The target is a META domain-containing protein from Aliagarivorans, possibly a single domain of it.

Target sequence: MSNIARFLSISAAFLLGACASTQDSHADLDSSRWYMTGEHYRIADIALPAFTLEKQGDDYKIAGTTGCNEFFASAAVSGDKLTVTTPLAMTRKACGEMSYQIELEFTQALEEGLTLVDGQWQLSNGAVMARVPSSN

Starting binder sequence: EIYIDDEGEDDEIYISSRDPEDLDERIIRLFEESFNHDDYYVVLEGEYYDDDDGRYYLVFKLRRRQ

All structures and changes in binding described here are computed predictions, not measurements.

## Trial 1: Y3H and F31L

What do Y3H, in the binder's first strand, and F31L, in its first helix, do together? They are predicted to be harmless, but bring no gain. The starting binder cannot be placed reliably on the target, whereas here His3 hydrogen-bonds through its backbone to target Glu70 and Leu31 rests against target Phe72. The starting sequence remains the working design.

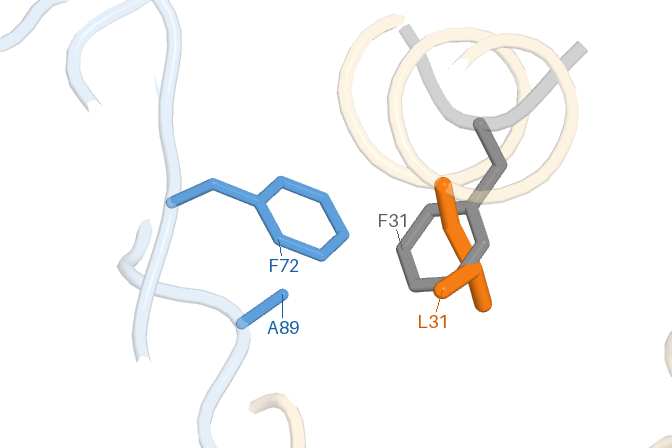
F31L near target Phe72 and Ala89, with the old side chain gray, the new one orange and target residues blue. In every panel, a dashed line is a polar contact in that particular model; a bond that most other predictions lack is treated as absent in the text.

## Trial 2: D53T

Does D53T, which removes a negative charge from a binder loop, matter? It is predicted to be harmful and is dropped. Neither version settles on the target, so contacts offer no explanation.

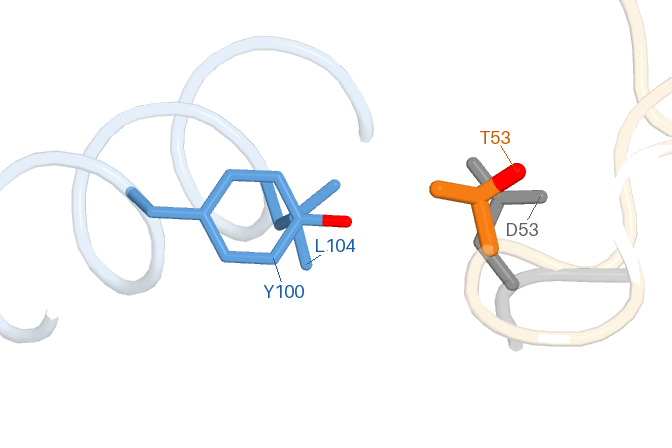
D53T in overlaid designs, with target Tyr100 and Leu104.

## Trial 3: D38K

What about reversing a charge in the helix with D38K? The variant is predicted to bind better and becomes the working design. The binder now has a defined position, although Lys38 itself makes no lasting target contact. Any benefit is probably indirect, perhaps from tempering a very acidic binder.

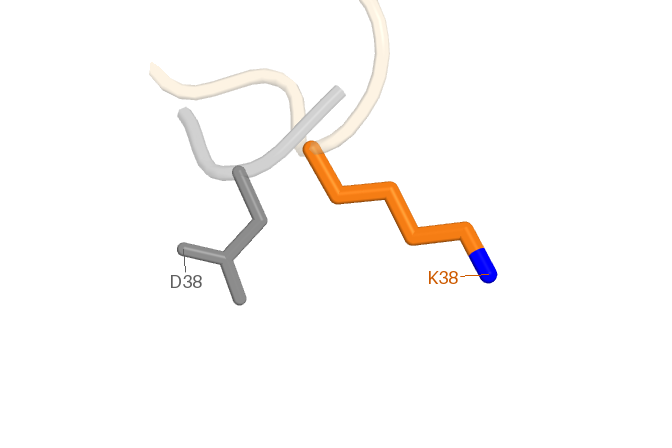
D38K in overlaid designs, with no target residue near enough to draw.

## Trial 4: I2V and L30M

How do I2V in the strand and L30M in the helix fare? The pair is predicted to destabilize the complex and is set aside. In the working design, Ile2 lies against target Pro87 and Ala89 and forms a backbone hydrogen bond with Met90, while Leu30 covers target Lys61, Phe72, Ala73 and Ser74. With both changed, the binder's placement becomes uncertain, and either could be responsible.

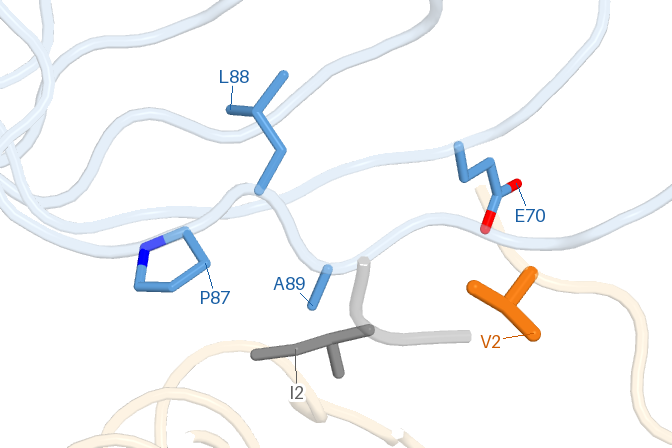
I2V in overlaid designs, with target Glu70, Pro87, Leu88 and Ala89.

## Trial 5: I2V

What does I2V do alone? It is predicted to be harmful, so Ile2 stays. Valine is one carbon shorter, and the binder again lacks a dependable position. At this stage, the interface may rely on isoleucine's fuller coverage of target Pro87 and Ala89.

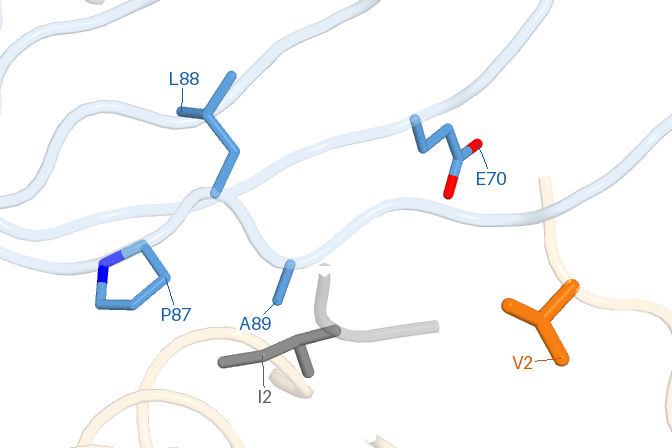
I2V overlaid on the earlier design, beside target Pro87, Leu88 and Ala89.

## Trial 6: I2A and E33Q

What happens when I2A accompanies E33Q in the helix? This variant is predicted to bind worse and is not kept. Alanine removes most of Ile2's nonpolar surface, and glutamine neutralizes Glu33, whose backbone hydrogen-bonds to target Lys61 in the working design. No clear binding arrangement survives. That fits the valine result, though E33Q may contribute.

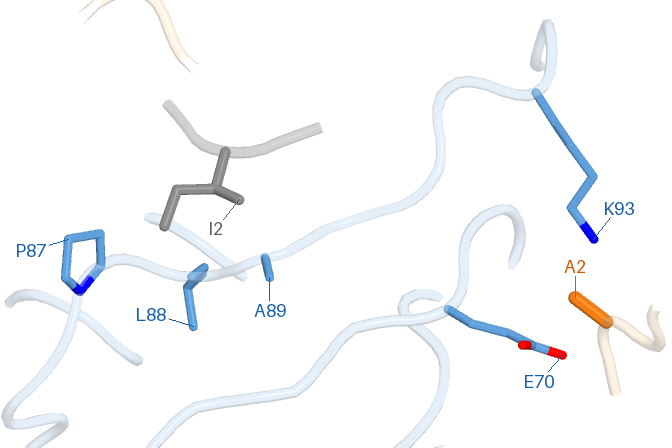
I2A in overlaid designs, with target Pro87, Leu88 and Ala89 among its neighbors.

## Trial 7: E1M

How does the binder's first residue respond to E1M? The substitution is predicted to stabilize the complex and is carried forward. Glu1 had no steady partner, but Met1 lies against target Leu88 and Met90, nonpolar residues that plausibly suit it better than they suit an acid.

Elsewhere, binder Asp22 meets target Pro87, and binder Asp6 and Arg26 hydrogen-bond to target Ser2 and the Thr85 backbone, respectively. Glu33 loses its bond to Lys61.

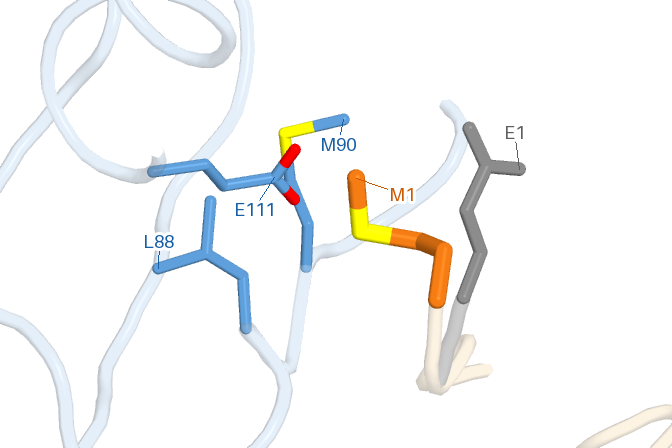
E1M in overlaid designs, with target Leu88, Met90 and Glu111.

## Trial 8: E12L and L30G

What follows from E12L, in the second strand, together with L30G? The binder is predicted to bind far worse, and both are discarded. Glu12's backbone had bonded to target Asn3, and Leu30 had covered the patch around target Phe72; now the binder has no settled position. Glycine leaves that patch bare and tends to weaken helices, making it a likely but unproven culprit.

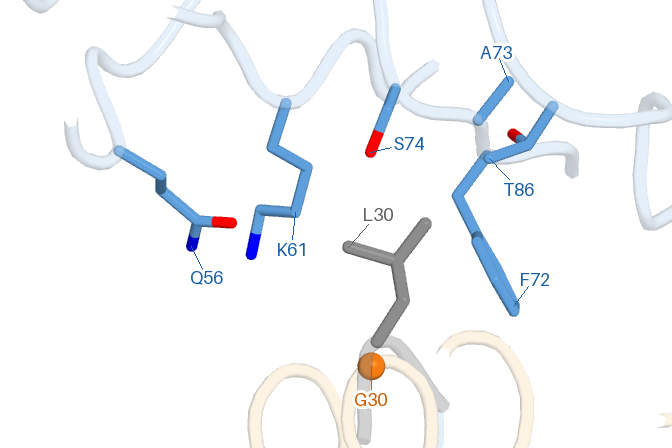
L30G in overlaid designs, facing target Lys61, Phe72, Ala73 and Ser74.

## Trial 9: L30M

And L30M by itself? It is predicted to be very harmful, so Leu30 remains. Methionine is similarly nonpolar but unbranched and more flexible, and with it the binder cannot be docked with confidence. In this sequence context, leucine's firmer shape may help hold the helix over target Phe72.

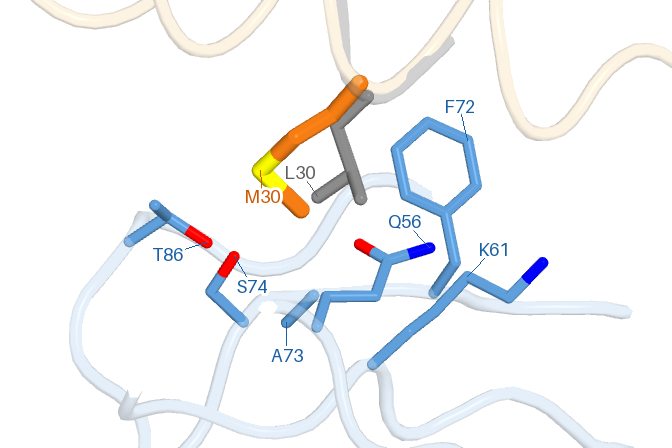
L30M overlaid on the earlier design, near target Lys61, Phe72, Ala73 and Ser74.

## Trial 10: D11G and S34A

What comes of pairing the loop substitution D11G with S34A in the helix? They are predicted to be harmful and are left behind. Position 11 only grazes target Asn3 either way. Ser34 sat against target Phe7 and Phe72, whereas Ala34 merely brushes Ser11 and Lys61. Binder Asp10 and Asn36 also lose contacts with the target's N-terminal stretch, so the cost may be spread across several sites.

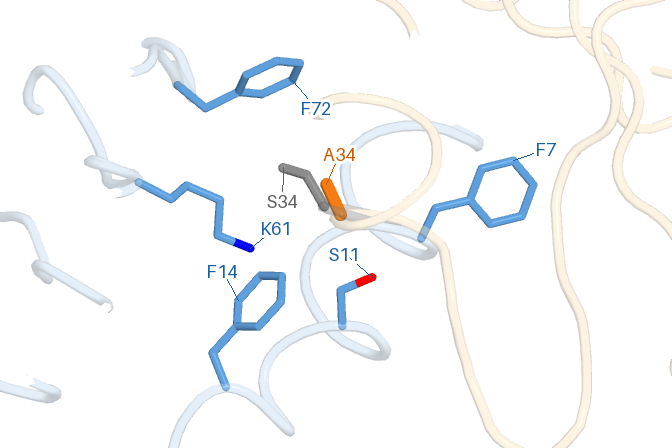
S34A with target Phe7, Ser11, Phe14, Lys61 and Phe72.

## Trial 11: H37W

How does a larger ring, H37W, fare in the helix? It is predicted to destabilize the complex greatly and is rejected. His37 lay against target Arg6, while Trp37 meets Phe7 and Ile10. The binder shifts, and its Asn36 loses a backbone hydrogen bond with Phe7 and contact with Ser9. The new nonpolar contacts apparently fail to make up for the disturbance.

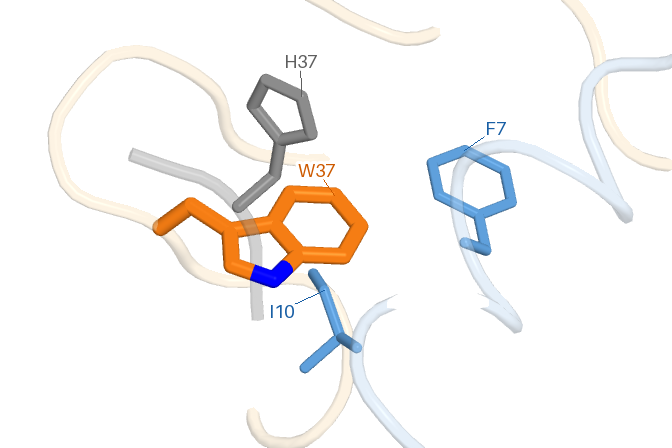
H37W in overlaid designs, with target Phe7 and Ile10.

## Trial 12: I2V

What does I2V do now that Met1 is its neighbor? The variant is predicted to bind much worse, and Ile2 is retained. Isoleucine contacts target Pro87 and Ala89, and its backbone now pairs with both Leu88 and Met90. With valine the docking is again unreliable, so Met1 does not appear to compensate.

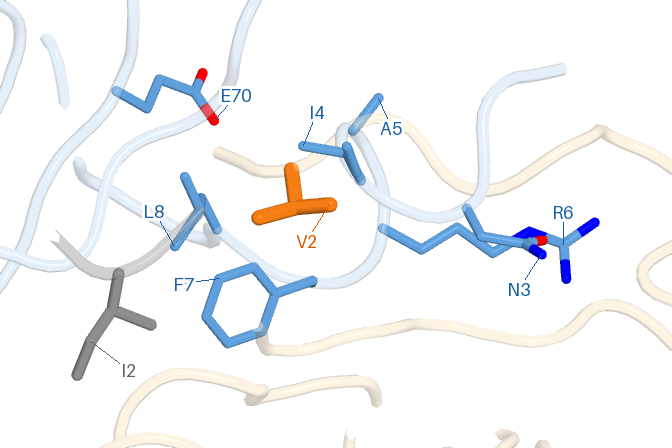
I2V in overlaid designs, with target Asn3 through Leu8 and Glu70.

## Trial 13: L30I and S34L

What if the helix takes both L30I and S34L? The combination is predicted to be harmful and is not adopted. The binder docks differently: Leu34 takes over Leu30's patch of target Lys61, Phe72, Ala73 and Ser74, while Ile30 only skims Thr86. The patch seems to attract a nonpolar side chain, but filling it from one turn along the helix may misalign the rest.

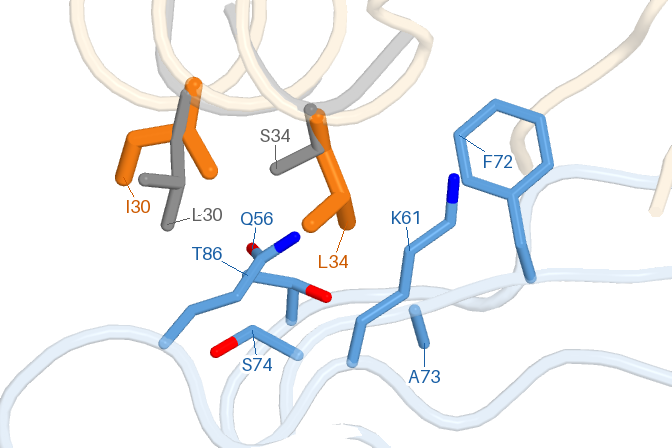
L30I and S34L in overlaid designs, with target Lys61, Phe72, Ala73, Ser74 and Thr86.

## Trial 14: R26E and E32K

How do opposite charge reversals in the helix, R26E and E32K, play out? They are predicted to be helpful, and both enter the working design. Arg26's hydrogen bond to the target Thr85 backbone gives way to Glu26 resting on Thr86. Position 32 has no persistent partner before or after.

Binder Arg29 gains a hydrogen bond to target Gln56, while binder Asp6 and Asn36 lose contacts near the target's N-terminus. The helix may be better seated, but neither substitution can be credited alone.

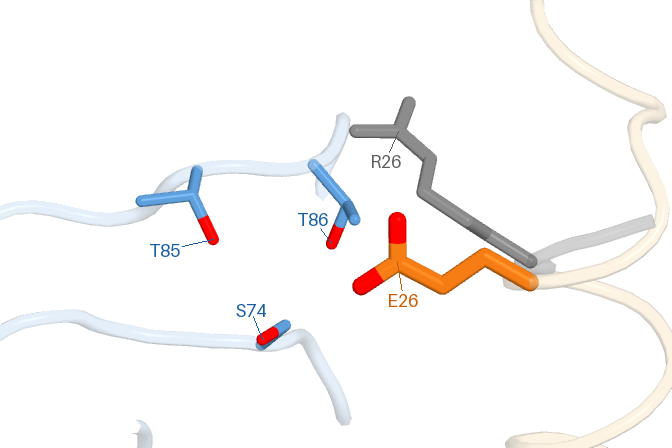
R26E with target Ser74, Thr85 and Thr86.

## Trial 15: L30M and H37E

What does L30M do in this background, alongside H37E? The variant is predicted to bind better, and both are kept. Met30 covers the same patch as leucine and adds a backbone hydrogen bond to target Lys61. Neither His37 nor Glu37 holds a steady contact here, and binder Glu26 and Ser34 lose touch with target Thr86 and Phe72, respectively.

Since L30M was predicted to be harmful earlier, its effect may depend on its surroundings, or H37E may supply the gain.

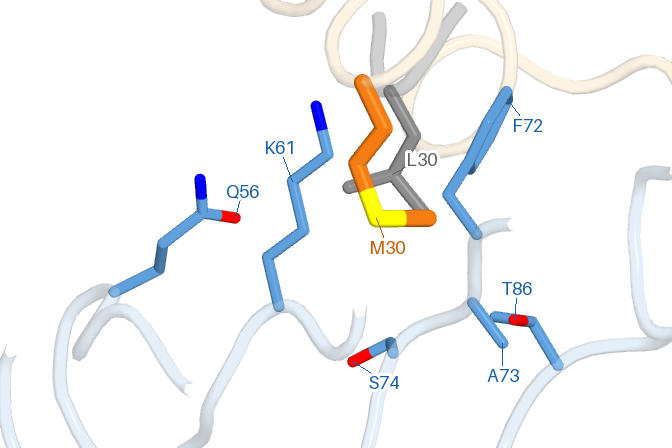
L30M with target Gln56, Lys61, Phe72, Ala73, Ser74 and Thr86.

## Trial 16: F31L and S34F

What results from combining F31L with S34F? The pair is predicted to stabilize the complex and joins the working design. Leu31 preserves Phe31's contact with target Phe72. Ser34 had hydrogen-bonded to target Lys61, whereas Phe34 lies against Glu70 and Phe72.

The binder shifts, giving up Met30's hydrogen bond but forming salt bridges from its Glu37 to target Lys61 and from its Lys38 to target Glu70. Fuller burial of Phe72 and these charge pairs could explain the gain, though the two substitutions' shares are unknown.

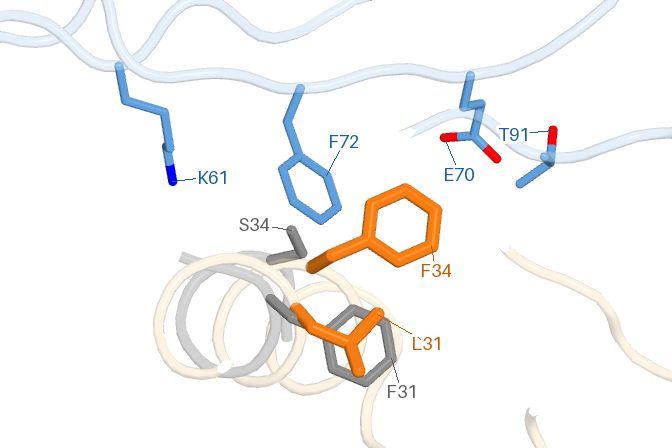
F31L and S34F with target Lys61, Glu70, Phe72 and Thr91.

## Trial 17: I2V and D6Q

How does I2V fare here, with the loop substitution D6Q? The pair is predicted to be harmless but no improvement, so the working design stands. Val2 keeps isoleucine's contacts with target Pro87 and Ala89 and its backbone bonds to Leu88 and Met90. Position 6 has no regular partner in either version. A better anchored helix may now make the shorter side chain tolerable, although D6Q could play a part.

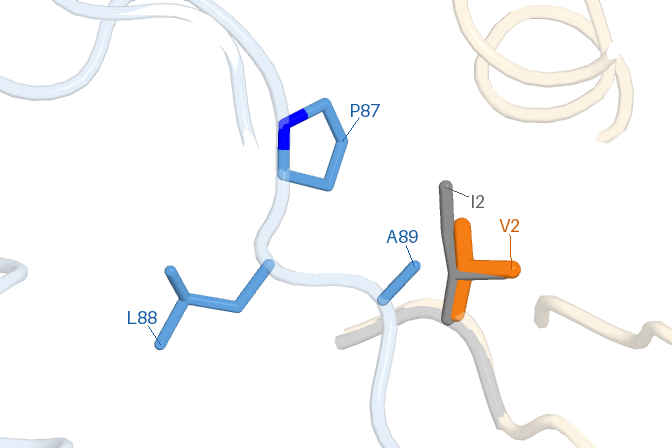
I2V with target Pro87, Leu88 and Ala89.

## The final design

The best design overall comes from trial 16 and carries E1M, R26E, L30M, F31L, E32K, S34F, H37E and D38K. It is predicted to bind far better than the start, with a confidently modelled interface.

Final binder sequence: MIYIDDEGEDDEIYISSRDPEDLDEEIIRMLKEFFNEKDYYVVLEGEYYDDDDGRYYLVFKLRRRQ

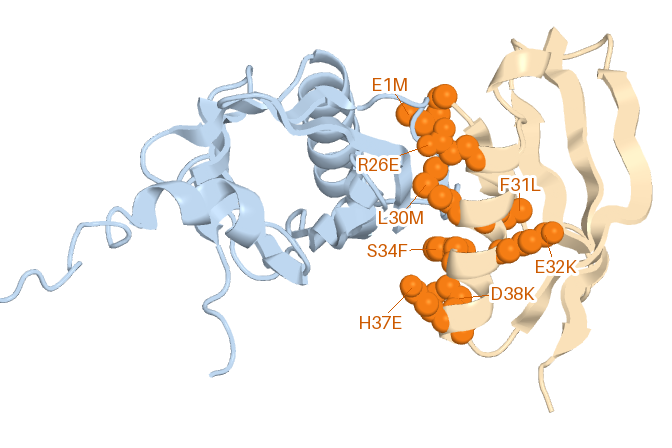
The final complex, with the target pale blue, the binder pale orange and side chains that differ from the start as orange spheres.

The predictions favor a binder strand whose backbone pairs with target Leu88 and Met90. Its side chains are nonpolar at Met1, Ile2 and Ile4, covering target Pro87 through Thr91, with Ile4 also reaching Phe72. Binder Tyr3 lies against target Arg92, and the acidic Asp5 forms a salt bridge with it.

On the helix, they favor sizable nonpolar side chains around target Phe72, supplied by Met30, Leu31 and Phe34. Polar residues border this core: binder Glu33 and Glu37 pair with target Lys61, Lys38 pairs with target Glu70, and Glu26 and Arg29 hydrogen-bond to target Ser74 and Gln56, respectively.

The predictions argue against tryptophan at binder position 37 and against shortening Ile2 before the rest of the interface is secure. Variants with glycine or isoleucine at 30, or alanine or leucine at 34, are also disfavored, though each included another substitution. Even conservative swaps at positions 2 and 30 need judging in their sequence context.